# Nanobody swaps against a Streptomyces helix-turn-helix regulator

The target is a helix-turn-helix transcriptional regulator from Streptomyces.

Target sequence: MRTRPSPPPGLIYIGDTASGPGIASRLGITPGTVRKWRMKGRGPQTFKVGGRVVAREHAVAEYIAAQERA

Starting nanobody, numbered sequentially along the chain: QVQLVESGGGSVQAGGSLRLSCAASGSIDDILLMAWFRQAPGKGREGVAVILANGSPYDAVKGRFTISQDNAKNTLYLQMNSLKPEDTAMYYCAASKRPVSLERIFKPKYYKYWGQGTQVTVSS

Computed backbone of the complex, before any changes:
């Protein structure tokens, strides 16, 4: 069974879905590294929806832009 | 904190091949990008190839240069084929611990760590 629910509009999961790259791919890292970063308070802001970790799509873009300016 | 040492440069005739290596050491666990840049006399540094921490490669010299890395290692490679005199430059290994958008990964300003460079000279 390969059903992957789409994230709510404007949100992305840690891993890739049919709707596009997830948090990990956008940052150029693995899903495991995203989870490790969450535990250490590093990375874009995340939260849970329905037991799954998500980020707002623009929050990931803003995080990258902020790191580029630093 | 991060030390990068390039090797493998040299002189070669047009049409030839070279493989560059870059050994990374120090505080390297949090490197997110590694890249090859080059600088020809009188020009700025330009990006040649980038590899992301998840292994995704990107190249600027389509079809001729291939970036790769050792699975267990902190060694970055650049395979250069079909070399042309215009490829003559000092080649630098670079690394970043910060994420960079895909449209900016070839810009040198986003890389904090640099090697000393290795010269590649291609004669006709």
């Amino acid at each position: 069974m390969r059903t992957r629910p789409s994230p709510p509009p404007g949100l992305i999961y840690i891993g890739d879905t049919a709707s596009g790259p997830g948090i990990a791919s956008r940052l150029g890292i693995t899903p495991g590294t995203v989870r490790k970063w969450r535990m250490k308070g590093r990375g874009p802001q995340t939260f849970k929806v329905g037991g799954r970790v998500v980020a707002r799509e623009h929050a990931v873009a803003e995080y990258i832009a902020a790191q580029e300016r630093a | 904190q991060v030390q990068l040492v390039e090797s493998g440069g040299g002189s070669v005739q047009a049409g030839g091949s070279l493989r560059l290596s870059c050994a990374a050491s120090g505080s390297i666990d949090d490197i997110l990008l590694m890249a090859w840049f080059r600088q020809a006399p009188g020009k700025g540094r330009e990006g040649v190839a980038v590899i992301l921490a998840n292994g995704s490669p990107y190249d600027a010299v389509k079809g001729r240069f291939t970036i790769s890395q050792d699975n267990a290692k902190n060694t970055l490679y650049l395979q250069m084929n079909s070399l042309k005199p215009e490829d003559t430059a000092m080649y630098y290994c670079a690394a970043s611990k910060r994420p960079v958008s895909l449209e900016r990964i070839f810009k040198p300003k986003y890389y904090k760590y640099w090697g000393q460079g290795t010269q590649v000279t291609v004669s006709s």

All structures and binding outcomes here are computed predictions, and none is an experimental measurement.

## Round 1: R98M and R104T

With R98M and R104T, the model finds the nanobody far less likely to bind. In the baseline, the binder's CDR3 arginine R98 rests against target Q67 and A70 and hydrogen-bonds to the A70 backbone, while R104 forms a salt bridge with target E68. The variant has no reliable placement, perhaps because both positive charges are gone. The starting design remains the baseline.

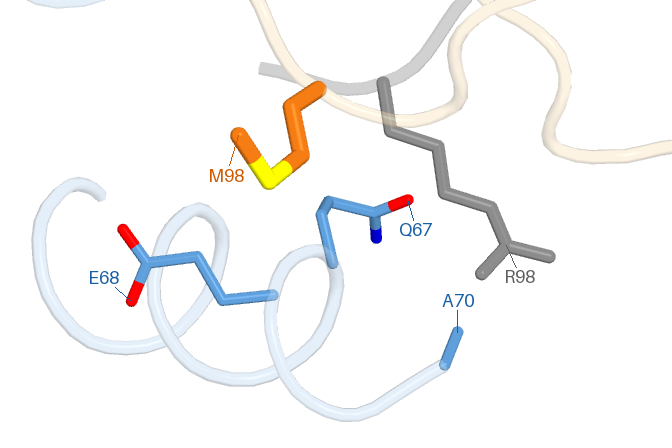
R98M beside target Q67, E68 and A70, with the old side chain in gray, the new one in orange and target residues in blue. The close-ups each come from a single predicted structure, whose polar contacts are dashed; the description keeps to bonds found in a majority of the models.

## Round 2: N54Q and P99K

This pair is far inferior by the score and is dropped. Binder N54, in CDR2, lies against target loop residues G28 and I29, sharing a backbone hydrogen bond with G28. Binder P99 contacts the target's helical Q67. Longer, flexible side chains may fit these spots poorly, though the variant's position is too uncertain to tell.

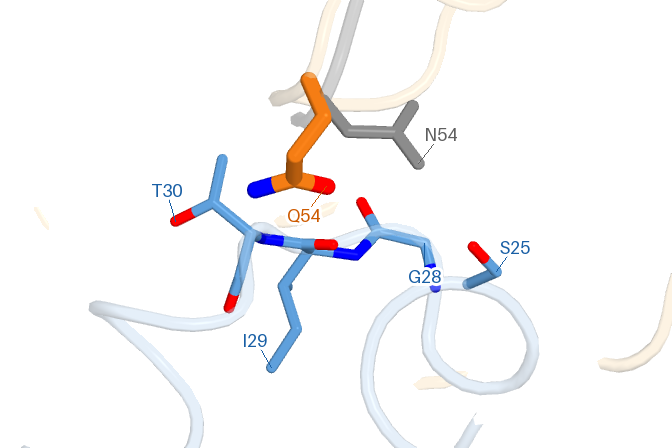
N54Q, overlaid on the baseline pose, near target G28, I29 and T30.

## Round 3: R98Q, V100N and Y110L

Together these swaps make binding much less likely in the model, and the baseline stands. Binder V100 only grazes target I64 and E68, whereas Y110 sits against E68. Losing that aromatic ring along with R98's charge could weaken CDR3's hold, but no dependable complex emerges to show it.

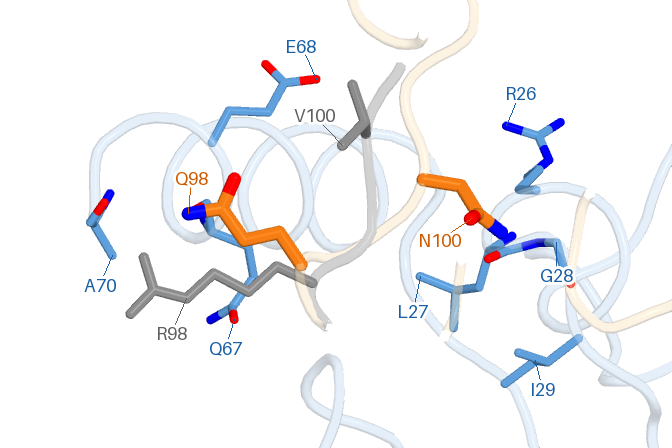
V100N and R98Q, superimposed on the baseline pose, with target L27, Q67, E68 and A70.

## Round 4: A53P and N54D

The score rates this variant far inferior, so it is discarded. Binder A53 and N54 both make backbone hydrogen bonds to target G28. Proline lacks an amide hydrogen and restricts the backbone, while aspartate adds a negative charge. Either might upset the pairing, and the docking becomes uncertain.

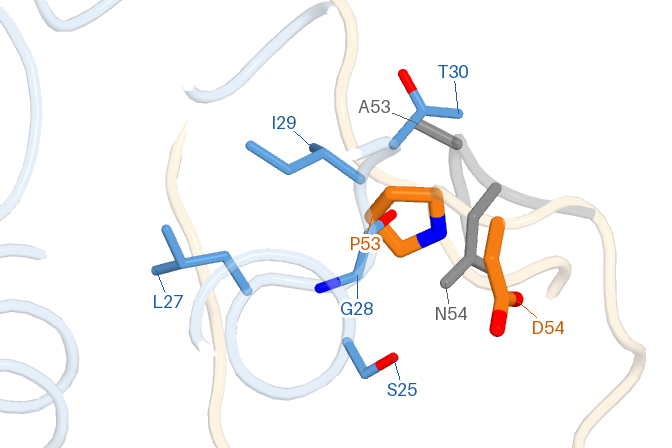
N54D and A53P, laid over the baseline pose, near target G28, I29 and T30.

## Round 5: D30H and R98D

By the model, this design is far less likely to bind and is not kept. Binder D30, in CDR1, has no consistent target contact. That makes R98D the likelier cause of the unsettled complex, since it puts a short acidic side chain near the target's acidic E68.

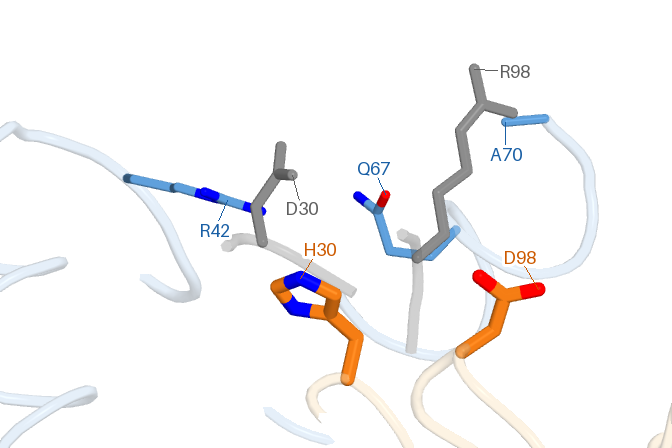
R98D and D30H with target R42, Q67 and A70.

## Round 6: L32F and R98I

The result is far inferior by the score, leaving the baseline unchanged. Binder L32 leans on target W37. Phenylalanine keeps the hydrophobic character but needs more room, and isoleucine cannot reproduce R98's side-chain hydrogen bond. Without a trustworthy structure, their effects cannot be separated.

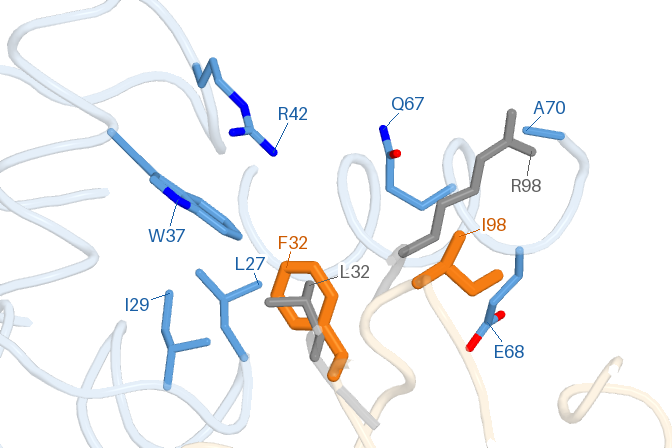
L32F and R98I with target W37, Q67 and A70.

## Round 7: L52K, N54Y and R98N

Binding becomes far less likely by the model, and all three swaps are dropped. Binder L52 and N54 sit against the target's G28 loop, where an added charge and a bulky ring may be hard to accommodate. Asparagine also lacks R98's reach. No convincing binding mode is found.

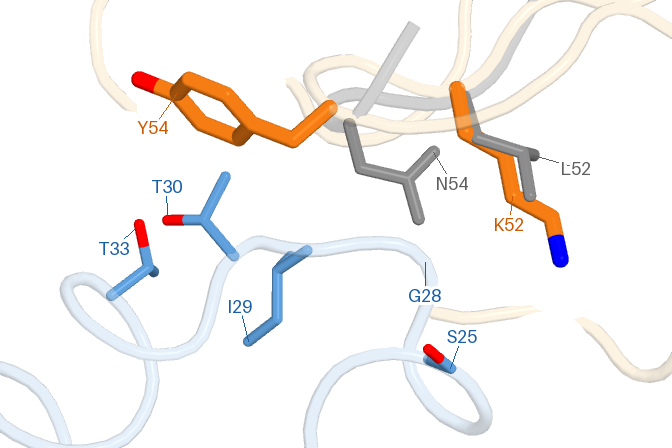
N54Y and L52K, overlaid on the baseline pose, beside target G28, I29 and T30.

## Round 8: P99A and V100I

The score places this pair far below the baseline, which stays. Alanine offers less surface than binder P99 toward target Q67 and loosens the backbone, while isoleucine enlarges a residue that hardly meets the target. The old contacts do not fully explain why such modest changes unsettle the complex.

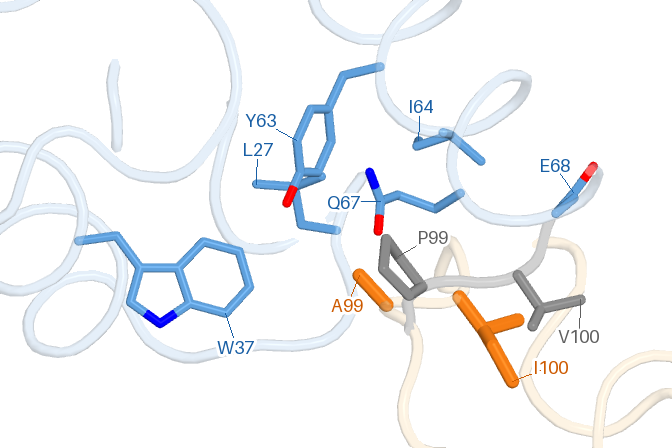
P99A and V100I near target I64, Q67 and E68.

## Round 9: L52F and R98K

This variant is inferior by the score, though less severely than the earlier ones, and is set aside. Both swaps preserve general chemistry: a hydrophobe in place of the leucine by target G28, and a cation in place of the arginine by Q67 and A70. The placement is still unreliable, suggesting that shape also matters.

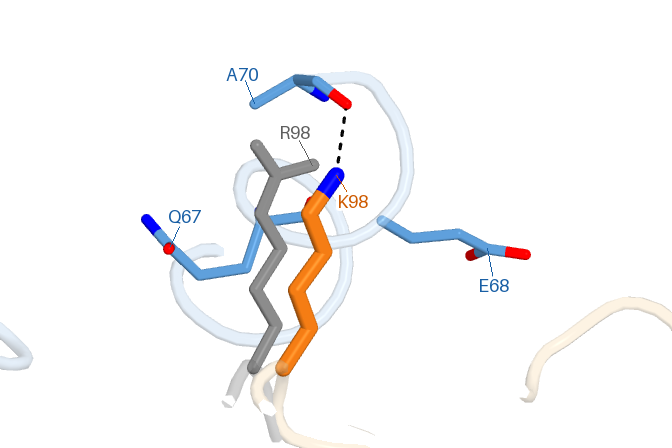
R98K beside target Q67, E68 and A70.

## Round 10: L32I, R98G and V100W

The model judges this combination far less likely to bind, so it goes no further. Isoleucine reshapes the binder side chain that meets target W37, glycine removes the one that meets Q67 and A70, and tryptophan adds bulk to CDR3. Any of these could explain the poorly defined complex.

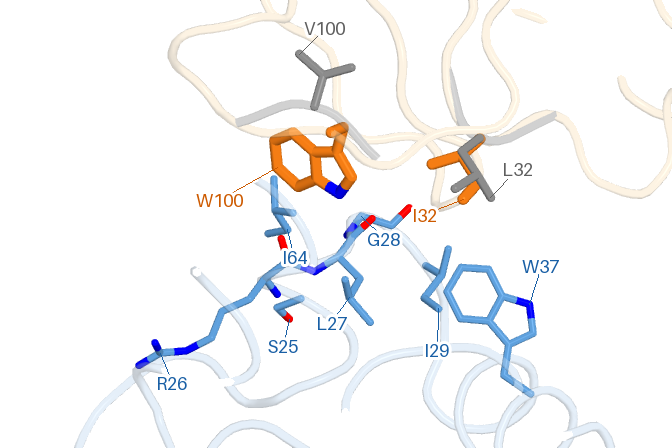
V100W and L32I, superimposed on the baseline pose, with target L27, W37 and I64.

## Round 11: D30T, R104P and Y110G

Far inferior by the score, this design is also rejected. It removes both binder R104's salt bridge and Y110's ring from target E68, and proline and glycine may distort CDR3. These seem likelier causes of the uncertain docking than the swap at noncontacting D30.

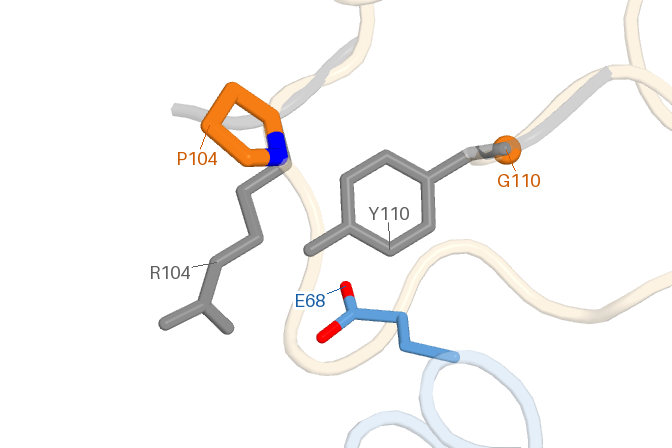
R104P and Y110G, laid over the baseline pose, beside target E68.

## Round 12: D30R, L32M and A53K

These swaps leave the nanobody much less likely to bind in the model, and the baseline holds. Methionine is more flexible than the leucine against target W37, and lysine adds length and charge where the binder's backbone pairs with G28. The complex is again unresolved, so no single cause stands out.

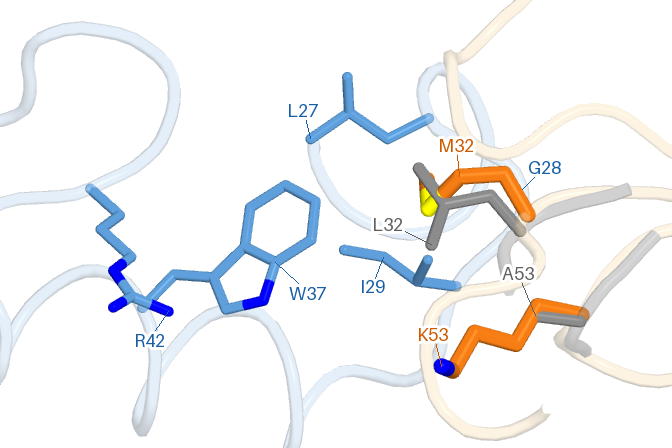
L32M and A53K with target G28, I29 and W37.

## Round 13: R98T and P99L

The pair is inferior by the score and is not adopted. Both binder positions originally contact target Q67. Threonine is much shorter than arginine, which may outweigh anything leucine's hydrophobic surface offers, but there is no firm structure to check.

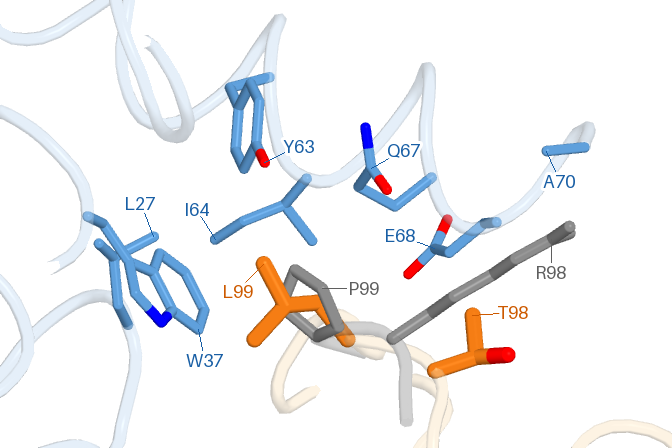
P99L and R98T with target L27, W37, Q67 and A70.

## Round 14: P57T and P99V

With these swaps the nanobody is more likely to bind, by the model, and becomes the new baseline. Binder position 57 has no lasting target contact before or after. Where P99 met only target Q67, V99 also nestles against L27, W37, Y63 and I64, so its compact, branched side chain probably suits this hydrophobic patch. Meanwhile, binder R98 stops resting on target A70 and gains a hydrogen bond to the E68 backbone. P57T could also contribute indirectly.

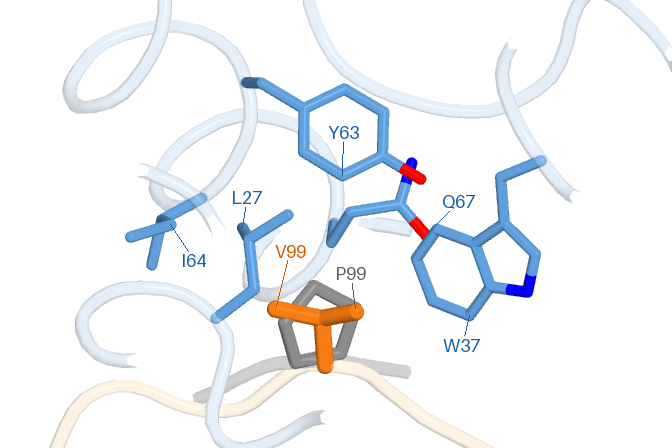
P99V among target L27, W37, Y63, I64 and Q67.

## Round 15: I28T, S96R and I105V

This design is far superior by the score and takes over as the baseline. Binder S96 had no regular contact, but the longer R96 reaches the backbone of target Q67 with a hydrogen bond. Binder V99 adds its own backbone bond to Q67, and R98 settles against Q67 and A70, giving up its bond to E68. Binder positions 28 and 105 still make no stable contact. S96R is thus the most plausible driver, although it is not tested alone.

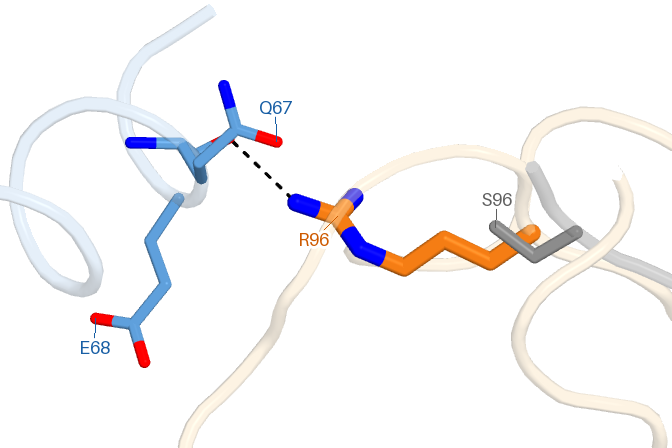
S96R beside target Q67 and E68.

## Round 16: V99G and R104T

The model makes this variant far less likely to bind, and the round 15 baseline stays. Glycine strips away the binder side chain that fills the target's hydrophobic patch, and threonine cannot keep R104's salt bridge to target E68. Either loss could account for the lack of a credible complex.

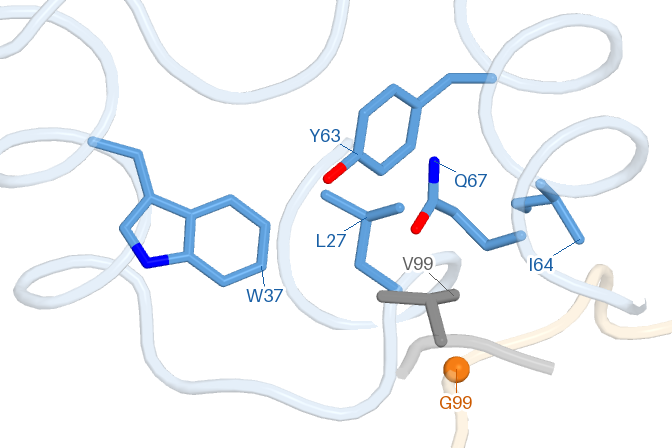
V99G with target L27, W37, Y63, I64 and Q67.

## Round 17: S56R and S101A

The pair is superior by the score and is carried forward. Binder A101 retains the backbone hydrogen bond to target E68 but loses the one made by serine's hydroxyl. Binder position 56 has no persistent contact as either residue. The contacts do not explain the gain, though they suggest the hydroxyl is dispensable.

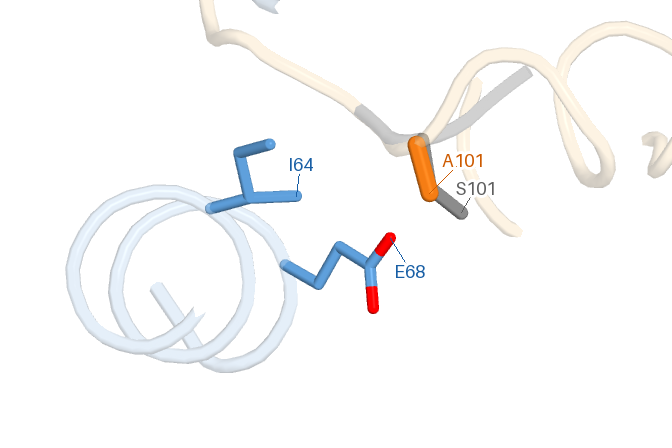
S101A beside target I64 and E68.

## The resulting design

The round 17 design is the best overall, far superior to the start by the score, with a confidently predicted interface. It carries I28T, S56R, P57T, S96R, P99V, S101A and I105V.

Final sequence: QVQLVESGGGSVQAGGSLRLSCAASGSTDDILLMAWFRQAPGKGREGVAVILANGRTYDAVKGRFTISQDNAKNTLYLQMNSLKPEDTAMYYCAARKRVVALERVFKPKYYKYWGQGTQVTVSS

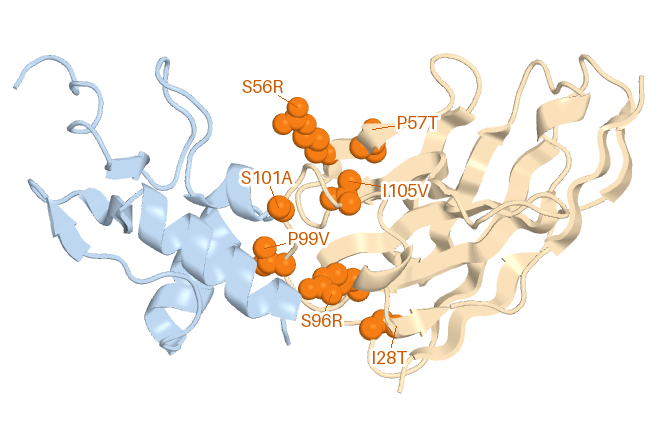
The whole final complex, with the target in pale blue, the binder in pale orange and side chains that differ from the start as orange spheres.

## What this target wants from a binder

The predictions favor a compact, branched hydrophobe at binder position 99, with valine fitting against target L27, W37, Y63, I64 and Q67. They also favor arginines around the end of the target's last helix: binder R96 bonding to the Q67 backbone, R98 lying along Q67 and A70, and R104 pairing with E68. Binder V100, aromatic Y110 and the backbone of a small residue at 101 also engage target E68.

Elsewhere, the favored designs keep binder L32 against target W37 and L52, A53 and N54 along the target's G28 loop, with its backbone pairing intact.

The predictions disfavor replacing R98 or R104, losing the Y110 ring, putting glycine, alanine or lysine at 99, and adding bulk, charge or proline at binder positions 52 to 54. Every round combines swaps, so these are patterns across variants, and no single substitution's effect is established.